Shaping a minibinder against a Novosphingobium toxin

The starting design is a helical minibinder of 79 residues, modelled with its second helix lying across helices and strands of its target, a toxin from Novosphingobium.

Target sequence: MRAKCCGKSPKSAAPGVPRIVLSRAARRDLVEIFEYGEAEFGAAAADAYSDAIEERFDRLVDHPLIGEAKDSWGEGVRQLPCNRHRIIYRVLGDTVRIIRILHHSRDVQKYLKT

Starting design: GLAEARKIFLDTANNPGASDEEVKEEAANLLMATKKAYKAGEISKEERVALLKEILSIVTKLKDKDPELADHIKKLIKQ

This is the structural model for those sequences.
């Protein structure tokens, strides 16, 4: 069909790339990780550690399924390590929902129930 | 990017149908985008502080108070 297009040019829209959404608990986890690191190792080290976690979020935006599937923790749950922490997340449509960011020594199932 | 993150945050904050939780979720995204833009040299320190103050102003007015988030933003402003 060669019908003339009569509508406006569509505005540039963001592609259907997944975006990060941090749960309330994950936002608290990030603050606590930074504050602990700042108190123990100073602001520069804490900032670098937080940067590493946020770099993992960028990787998850680009490749949401790179984390290890952990369905025993909950349907669709995945984990991605970052230094001494695990990023616990789920992919929900176009959204990568960060559930928790837990020290690798923690029992994840106990922390997800709270 | 930064401009998109700010637009989504402000649209969410001005949407009467949006929950306070949704506003805080977009605030966190804008905080991360602001940090990236500043470290990349895309915005000045003064522009960074202005963005942080904008976020703080909106977050502190929500009914669902989050004093930890507000204190964190205040700390970032002083850096």
């Amino acid at each position: 069909m060669r019908a003339k297009c009569c509508g406006k040019s569509p505005k540039s829209a963001a592609p259907g790339v997944p975006r990060i959404v941090l749960s309330r608990a994950a936002r608290r986890d990030l603050v606590e990780i930074f504050e602990y690191g700042e108190a123990e190792f100073g602001a520069a080290a804490a900032d670098a550690y937080s940067d590493a976690i946020e770099e993992r979020f960028d990787r998850l935006v680009d490749h949401p399924l790179i984390g290890e599937a952990k369905d025993s923790w909950g349907e669709g749950v995945r984990q991605l390590p970052c230094n001494r922490h695990r990023i616990i997340y789920r992919v929900l449509g176009d959204t990568v929902r960060i559930i928790r960011i837990l020290h690798h020594s923690r029992d994840v199932q106990k922390y997800l129930k709270t | 990017g930064l401009a998109e993150a700010r637009k989504i945050f402000l649209d969410t904050a001005n949407n009467p149908g949006a929950s306070d939780e949704e506003v805080k979720e977009e605030a966190a995204n804008l905080l991360m985008a602001t940090k990236k833009a500043y470290k990349a040299g895309e915005i000045s320190k003064e522009e960074r502080v202005a963005l942080l103050k904008e976020i703080l102003s909106i977050v502190t007015k929500l009914k669902d108070k989050d004093p930890e988030l507000a204190d964190h933003i205040k700390k970032l402003i002083k850096q």

Every structure and outcome here is computed rather than measured, with each effect resting on how a predicted interface is rated.

Early in binder helix 2, Glu21, Glu25 and Glu26 form salt bridges with target arginines. In the middle, Asn29 hydrogen-bonds to the backbone of target Ile20, and Met32 rests against the target's surface. Further along, Lys35, Lys36 and Lys39 meet an acidic target helix. Beyond helix 2, binder Asp64 pairs with target Arg24, while Glu68 and His72 of helix 4 reach target Arg28 and Val31, respectively. Each mutant is made from, and compared with, the working design, meaning the best one so far.

Problem: Binder Glu21, in helix 2, forms salt bridges with target Arg24 and Arg27. What does Glu21→Arg do?

Solution: Predicted binding is far weaker, and the mutant cannot be placed reliably on the target. Reversing the charge probably turns attraction to these arginines into repulsion. Glu21 stays.

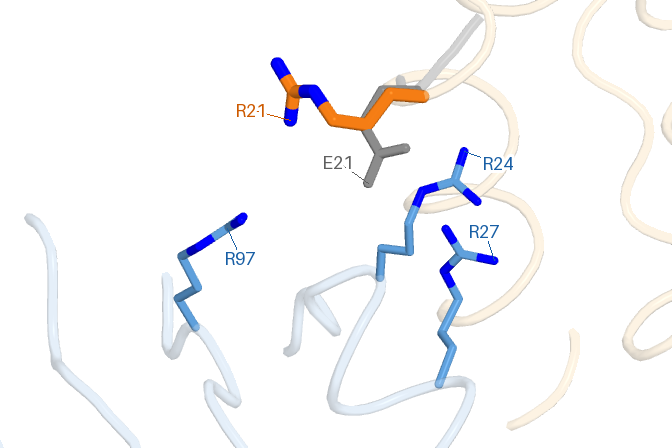
Glu21→Arg near target Arg24, Arg27 and Arg97, with the old side chain gray, the new one orange and the target's residues blue. These views use one predicted model apiece and draw its polar contacts as dashes; the text goes by what most predictions agree on, which may be fewer bonds.

Problem: Further along helix 2, Lys35 pairs with target Asp47, Asp51 and Glu54. How does Lys35→Glu fare?

Solution: The mutant is predicted to bind far worse, with no trustworthy bound arrangement. A carboxylate is likely repelled by the acidic cluster that lysine complements, so the mutation is dropped.

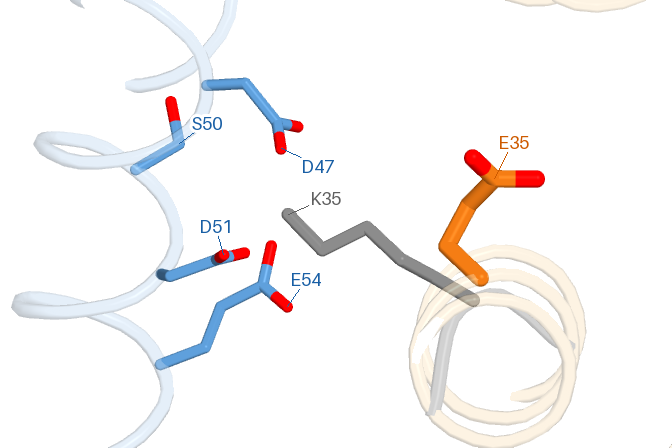
Lys35→Glu, laid onto the earlier design's pose, with target Asp47, Ser50, Asp51 and Glu54.

Problem: Binder Ala28, in helix 2, sits against target Arg27. What follows from Ala28→Val?

Solution: The modelled interaction gets weaker. Valine still touches Arg27, and binder Asp66 gains a salt bridge to that arginine, but binder Met32 loses contact with target Leu22. The bulkier, branched side chain may prop the helix out of its close fit. Alanine is kept.

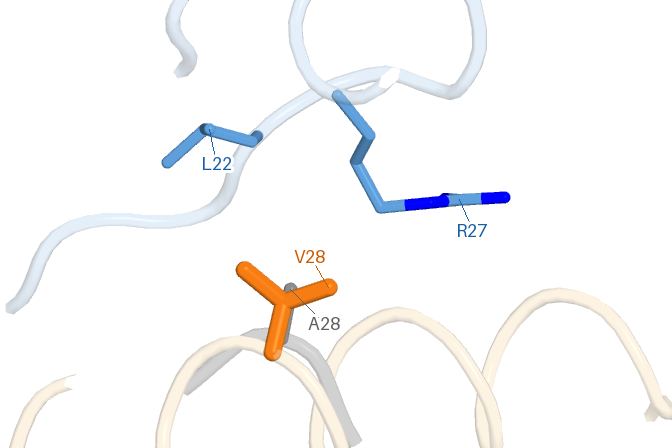
Ala28→Val with target Leu22 and Arg27.

Problem: Binder loop residue Lys63 has no lasting target contact, and the terminal Gln79 only grazes target Phe34 and Glu38. What happens with Lys63→Pro and Gln79→Arg together?

Solution: Predicted affinity is higher, and both mutations enter the working design. Arg79 lies against Phe34 and forms a salt bridge with Glu38, while Pro63 makes no steady contact. The new pairing may help, or proline may stiffen the loop; this mutant cannot separate the two.

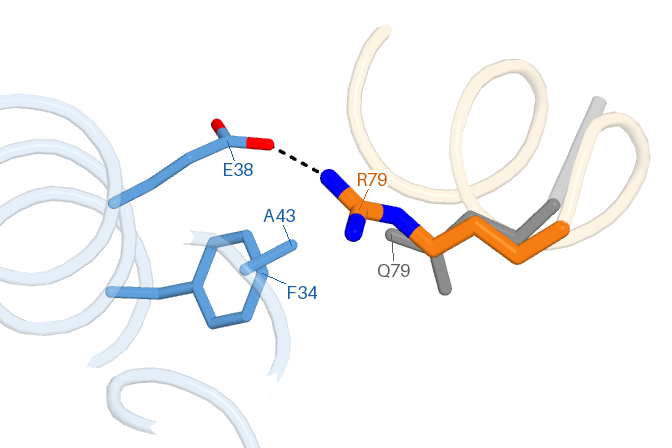
Gln79→Arg with target Phe34, Glu38 and Ala43.

Problem: Binder Glu21 pairs with target Arg24 and Arg27, and loop residue Asp64 also pairs with Arg24. What is the effect of Glu21→Pro with Asp64→Glu?

Solution: Predicted binding is much weaker, and no dependable pose emerges. Proline removes a negative charge and may disturb helix 2, while glutamate lengthens the loop's side chain. Either could contribute, and neither is kept.

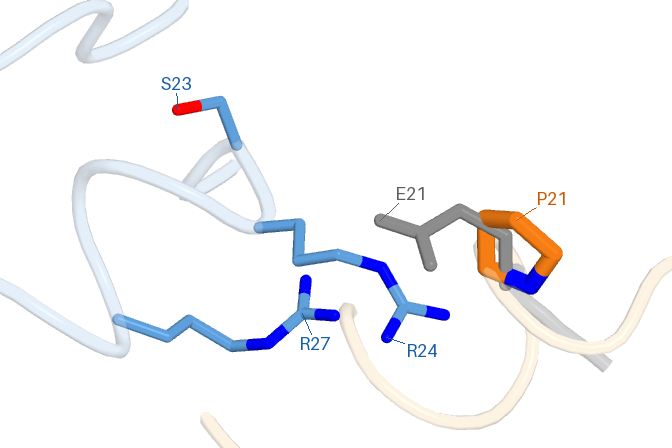
Glu21→Pro, laid onto the earlier design's pose, with target Ser23, Arg24 and Arg27.

Problem: Binder Lys24, in helix 2, lies close to target Arg24. What does Lys24→Ser do?

Solution: The modelled interaction gets stronger, so Ser24 joins the working design. Serine only brushes target Arg27, which suggests that the gain comes from removing repulsion between positive charges. Elsewhere, binder Asp64 gains a backbone hydrogen bond with Arg24, and Asp66 a salt bridge with Arg27. The gain comes despite binder Glu68 nearing the like-charged target Glu32, and binder Lys39 and Arg79 losing their bridges to Asp47 and Glu38, respectively.

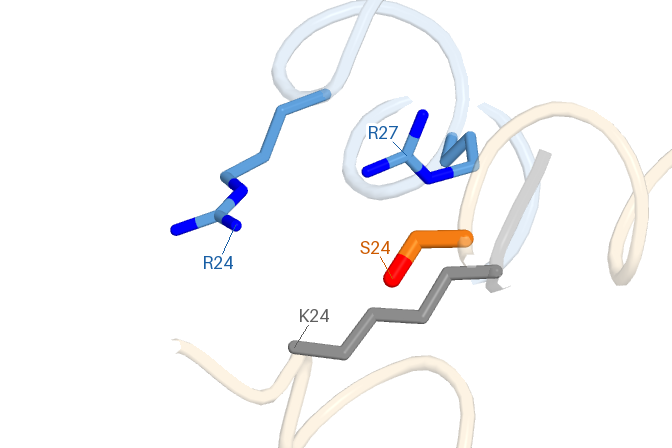
Lys24→Ser with target Arg24 and Arg27.

Problem: In binder helix 1, Ile8 just reaches target Arg19. How does Ile8→Trp compare?

Solution: Predicted affinity is about the same. Tryptophan does settle against Arg19, but extra contact at this edge of the interface seems to add little. Ile8 remains.

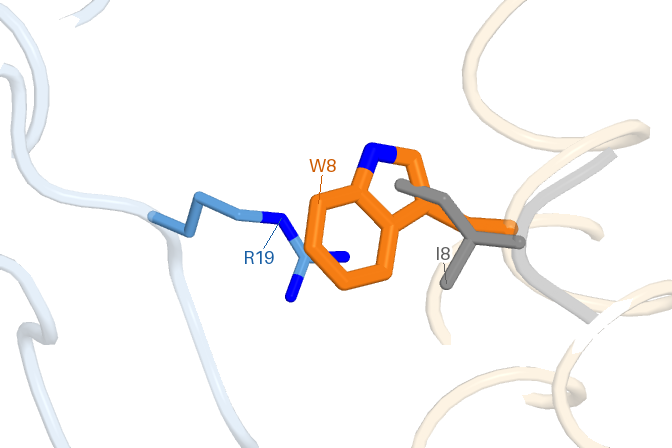
Ile8→Trp with target Arg19.

Problem: Glu25, in binder helix 2, touches target Val21 and pairs with Arg97, while binder Arg79 currently pairs with target Asp47. What comes of Glu25→Asp with Arg79→Leu?

Solution: This mutant is predicted to bind far worse and is set aside. Asp25 pairs with target Arg27 in place of its former partners, and Leu79 rests on target Ala43 and Asp47. Target Arg24 loses its bridge to binder Glu21 and its backbone hydrogen bond with Asp64, though it gains a bridge to Asp66. Aspartate may be too short to reach Arg97, but the charge lost at position 79 could also matter.

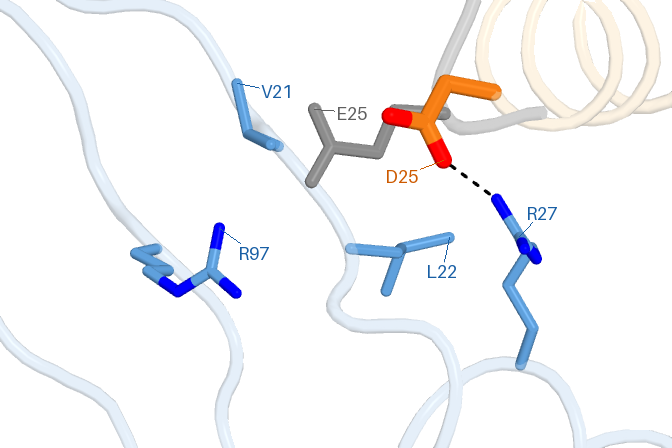
Glu25→Asp with target Val21, Leu22, Arg27 and Arg97.

Problem: Binder loop residue Asp66 forms a salt bridge with target Arg27. What does Asp66→Tyr bring?

Solution: Predicted affinity is lower, so tyrosine is not kept. The ring lies against target Arg24, which loses its bridge to binder Glu21 and its backbone hydrogen bond with Asp64. New links from binder Ser24 to Arg27 and from Glu68 to Arg24 apparently do not make up for removing an acid from this basic patch.

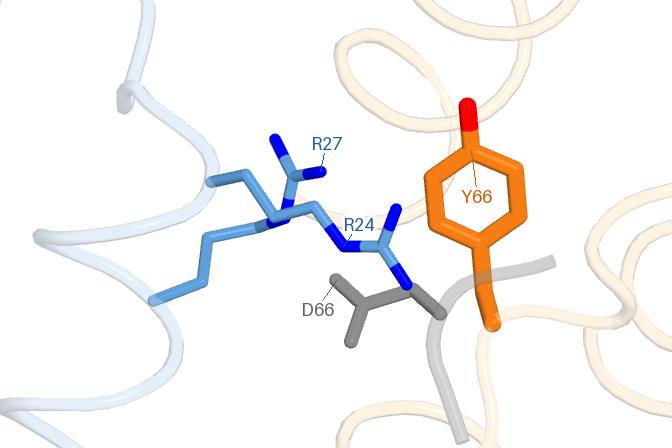
Asp66→Tyr with target Arg24 and Arg27.

Problem: Lys36, in binder helix 2, pairs with target Asp58. How does Lys36→Gln fare?

Solution: Predicted binding is weaker. Glutamine only skims target Glu54 and Asp58, and binder Asp64 loses its backbone hydrogen bond with target Arg24. A neutral amide seems a poor substitute for a positive charge here, and Lys36 stays.

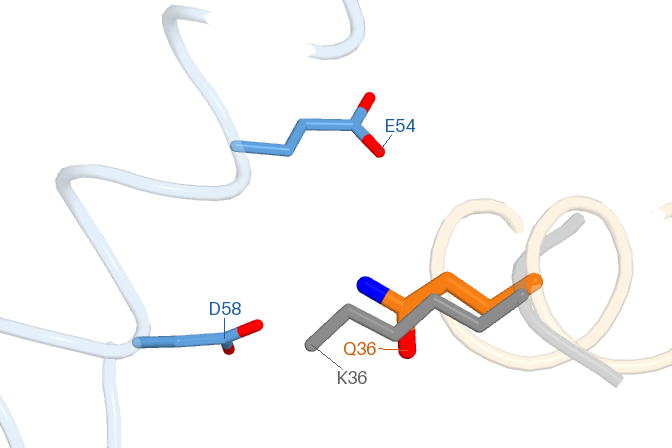
Lys36→Gln with target Glu54 and Asp58.

Problem: Midway along binder helix 2, Met32 nestles against target Leu22, Glu54 and Phe57. What happens with Met32→Asp?

Solution: The modelled interaction gets far weaker, and the binder's placement becomes uncertain. Aspartate probably gives up hydrophobic packing while putting a negative charge beside Glu54. Methionine is retained.

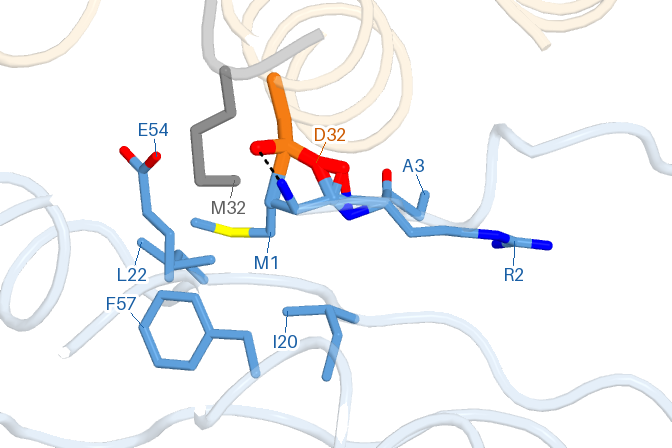
Met32→Asp with target residues including Ile20, Leu22, Glu54 and Phe57.

Problem: In the working design, loop residue Asp66 still pairs with target Arg27. What does Asp66→Glu bring?

Solution: The mutant is predicted to bind better and becomes the working design. Glu66 keeps the bridge and also lies against target Arg24. Binder Asp64 loses its backbone hydrogen bond with Arg24, and Glu68 is no longer close to target Glu32. The extra methylene plausibly lets the side chain add packing without giving up its charge.

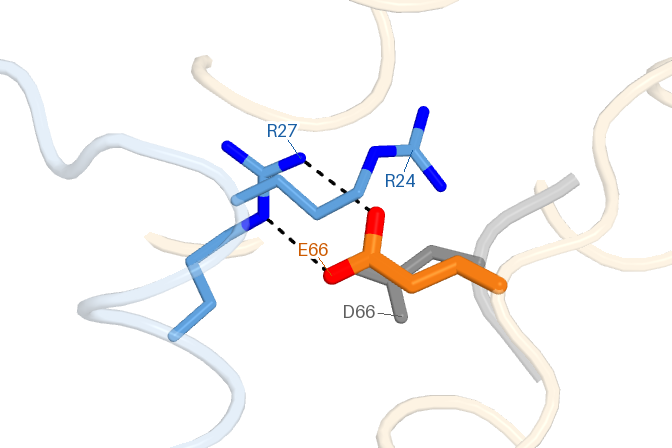
Asp66→Glu with target Arg24 and Arg27.

Problem: Lys39, in binder helix 2, leans on target Asp51 and forms a salt bridge with it. What follows from Lys39→Arg?

Solution: Predicted binding is essentially unchanged. Arginine makes the same contacts, although binder Lys35 loses its own bridge to Asp51. Either positive side chain appears to serve, and the working design keeps lysine.

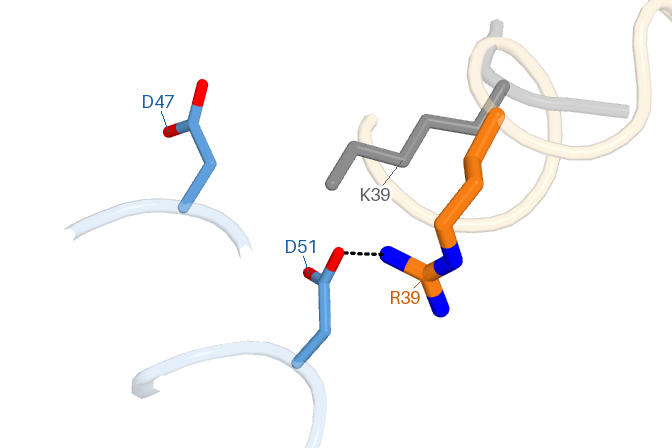
Lys39→Arg with target Asp47 and Asp51.

Problem: Binder Glu25 touches target Val21 and pairs with Arg97; binder Glu66 touches target Arg24 and pairs with Arg27. What do Glu25→Gln and Glu66→Tyr do together?

Solution: Predicted affinity is much lower, and both glutamates stay. The new residues keep the packing but lose the salt bridges, while binder Ser24 gains a hydrogen bond to Arg27 and Glu68 a bridge to Arg24. Lost negative charge is the likely cause, though each mutation's share is unknown.

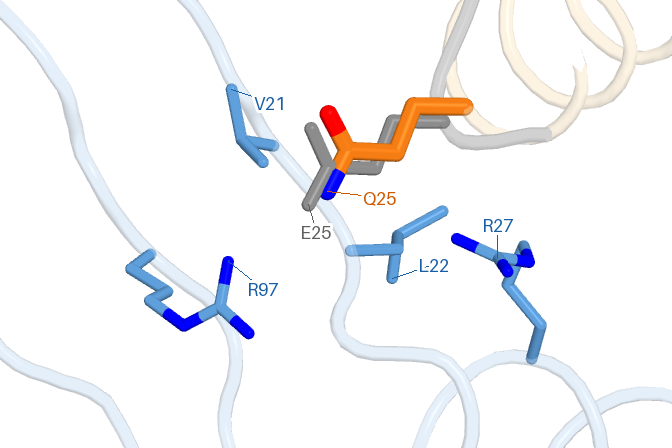
Glu25→Gln with target Val21, Leu22, Arg27 and Arg97.

Problem: Binder Glu21 now pairs with target Arg27 alone. How does Glu21→Tyr compare?

Solution: The modelled interaction gets weaker, and the mutation is dropped. Tyrosine loses the bridge and makes only glancing contact with target Arg24. A neutral ring presumably forfeits the attraction without adding the repulsion expected of arginine at this position.

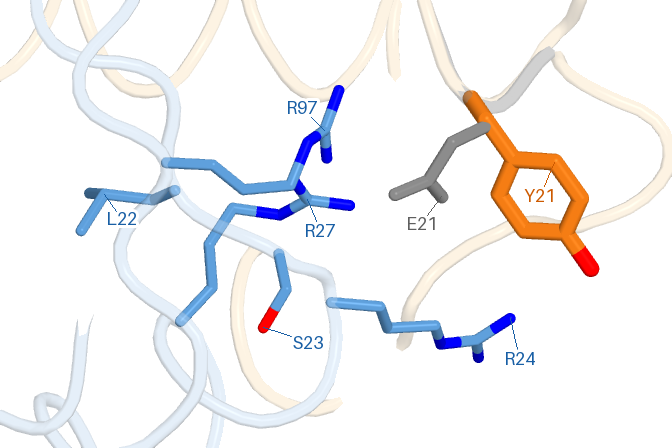
Glu21→Tyr with target residues including Arg24, Arg27 and Arg97.

Problem: Starting from the same pairing of binder Glu21 with target Arg27, what does Glu21→Asp do?

Solution: The mutant is predicted to bind about equally well. Aspartate preserves the bridge, suggesting that charge matters more than length here. Glu21 remains in the working design.

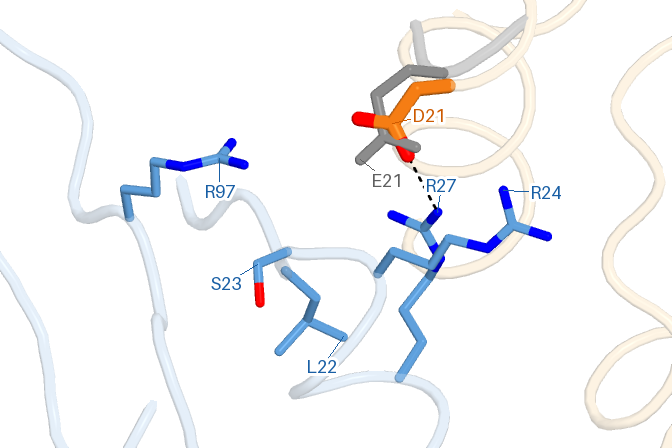
Glu21→Asp with target residues including Arg24, Arg27 and Arg97.

Problem: In binder helix 2, Ser24 lightly touches target Arg27, and Glu26 pairs with target Arg19. What comes of Ser24→Glu with Glu26→Asp?

Solution: Predicted binding is far weaker, so neither is adopted. Glu24 bridges to target Arg24 and Arg27, but Asp26 hardly reaches Arg19. Nearby binder acids also rearrange: Glu21 leaves Arg27 for Arg97, Asp64 trades its bridge with Arg24 for a backbone hydrogen bond, and Glu66 gains a bridge to Arg28. The shortened side chain, competition among crowded acids, or both may be responsible.

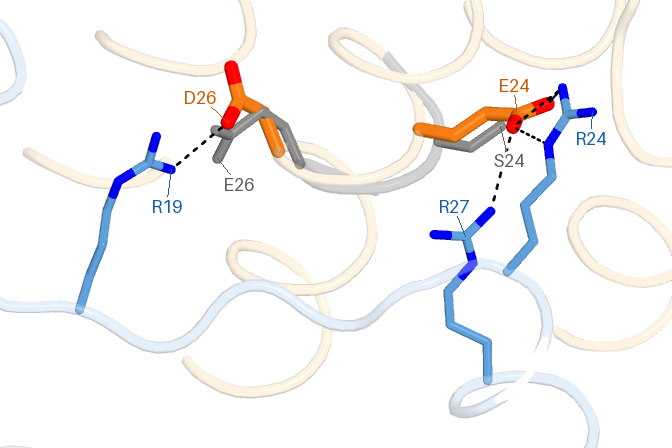
Ser24→Glu and Glu26→Asp with target Arg19, Arg24 and Arg27.

Problem: At the binder's end, Arg79 is again paired with target Glu38. What is the effect of Arg79→His?

Solution: There is little change in predicted affinity, and Arg79 stays. Histidine only grazes Glu38, while binder Lys35 and Lys39 gain bridges to target Asp47. These may compensate, or the terminal salt bridge may simply contribute little.

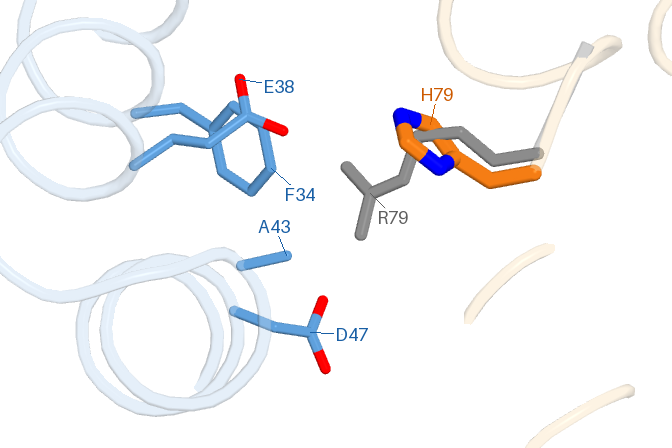
Arg79→His with target Phe34, Glu38, Ala43 and Asp47.

The best design overall carries Lys24→Ser, Lys63→Pro, Asp66→Glu and Gln79→Arg. It is predicted to bind far better than the starting design, and its interface is modelled with confidence.

Final design: GLAEARKIFLDTANNPGASDEEVSEEAANLLMATKKAYKAGEISKEERVALLKEILSIVTKLPDKEPELADHIKKLIKR

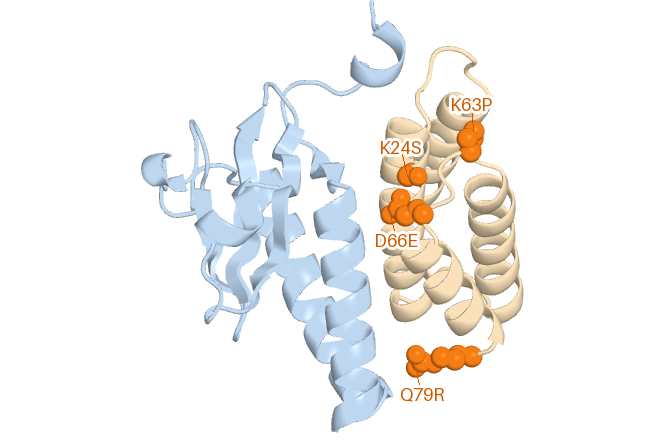
The whole final complex, with the target pale blue, the binder pale orange and the side chains that differ from the start as orange spheres.

The predictions favor a binder that matches this target's oppositely charged patches and fits closely between them. Facing target Arg24 and Arg27, they favor glutamate or aspartate at binder position 21, glutamate at 66, and a small, neutral serine over lysine at 24. Glutamates at 25 and 26 reach target Arg97 and Arg19 and look worth keeping, although they are changed only in double mutants. In the middle, the predictions favor a small alanine at 28 and a hydrophobic methionine at 32, against target Leu22 and Phe57.

Facing target Asp51, Glu54 and Asp58, the favored side chains are positive: lysine at binder positions 35 and 36, and lysine or arginine at 39. Pro63 and Arg79 are supported only as a pair, and positions 8 and 79 allow some variation. The changes to avoid are placing like charge against either patch, neutralizing positions 21, 36 or 66, adding bulk at 28, and putting an acid at 32.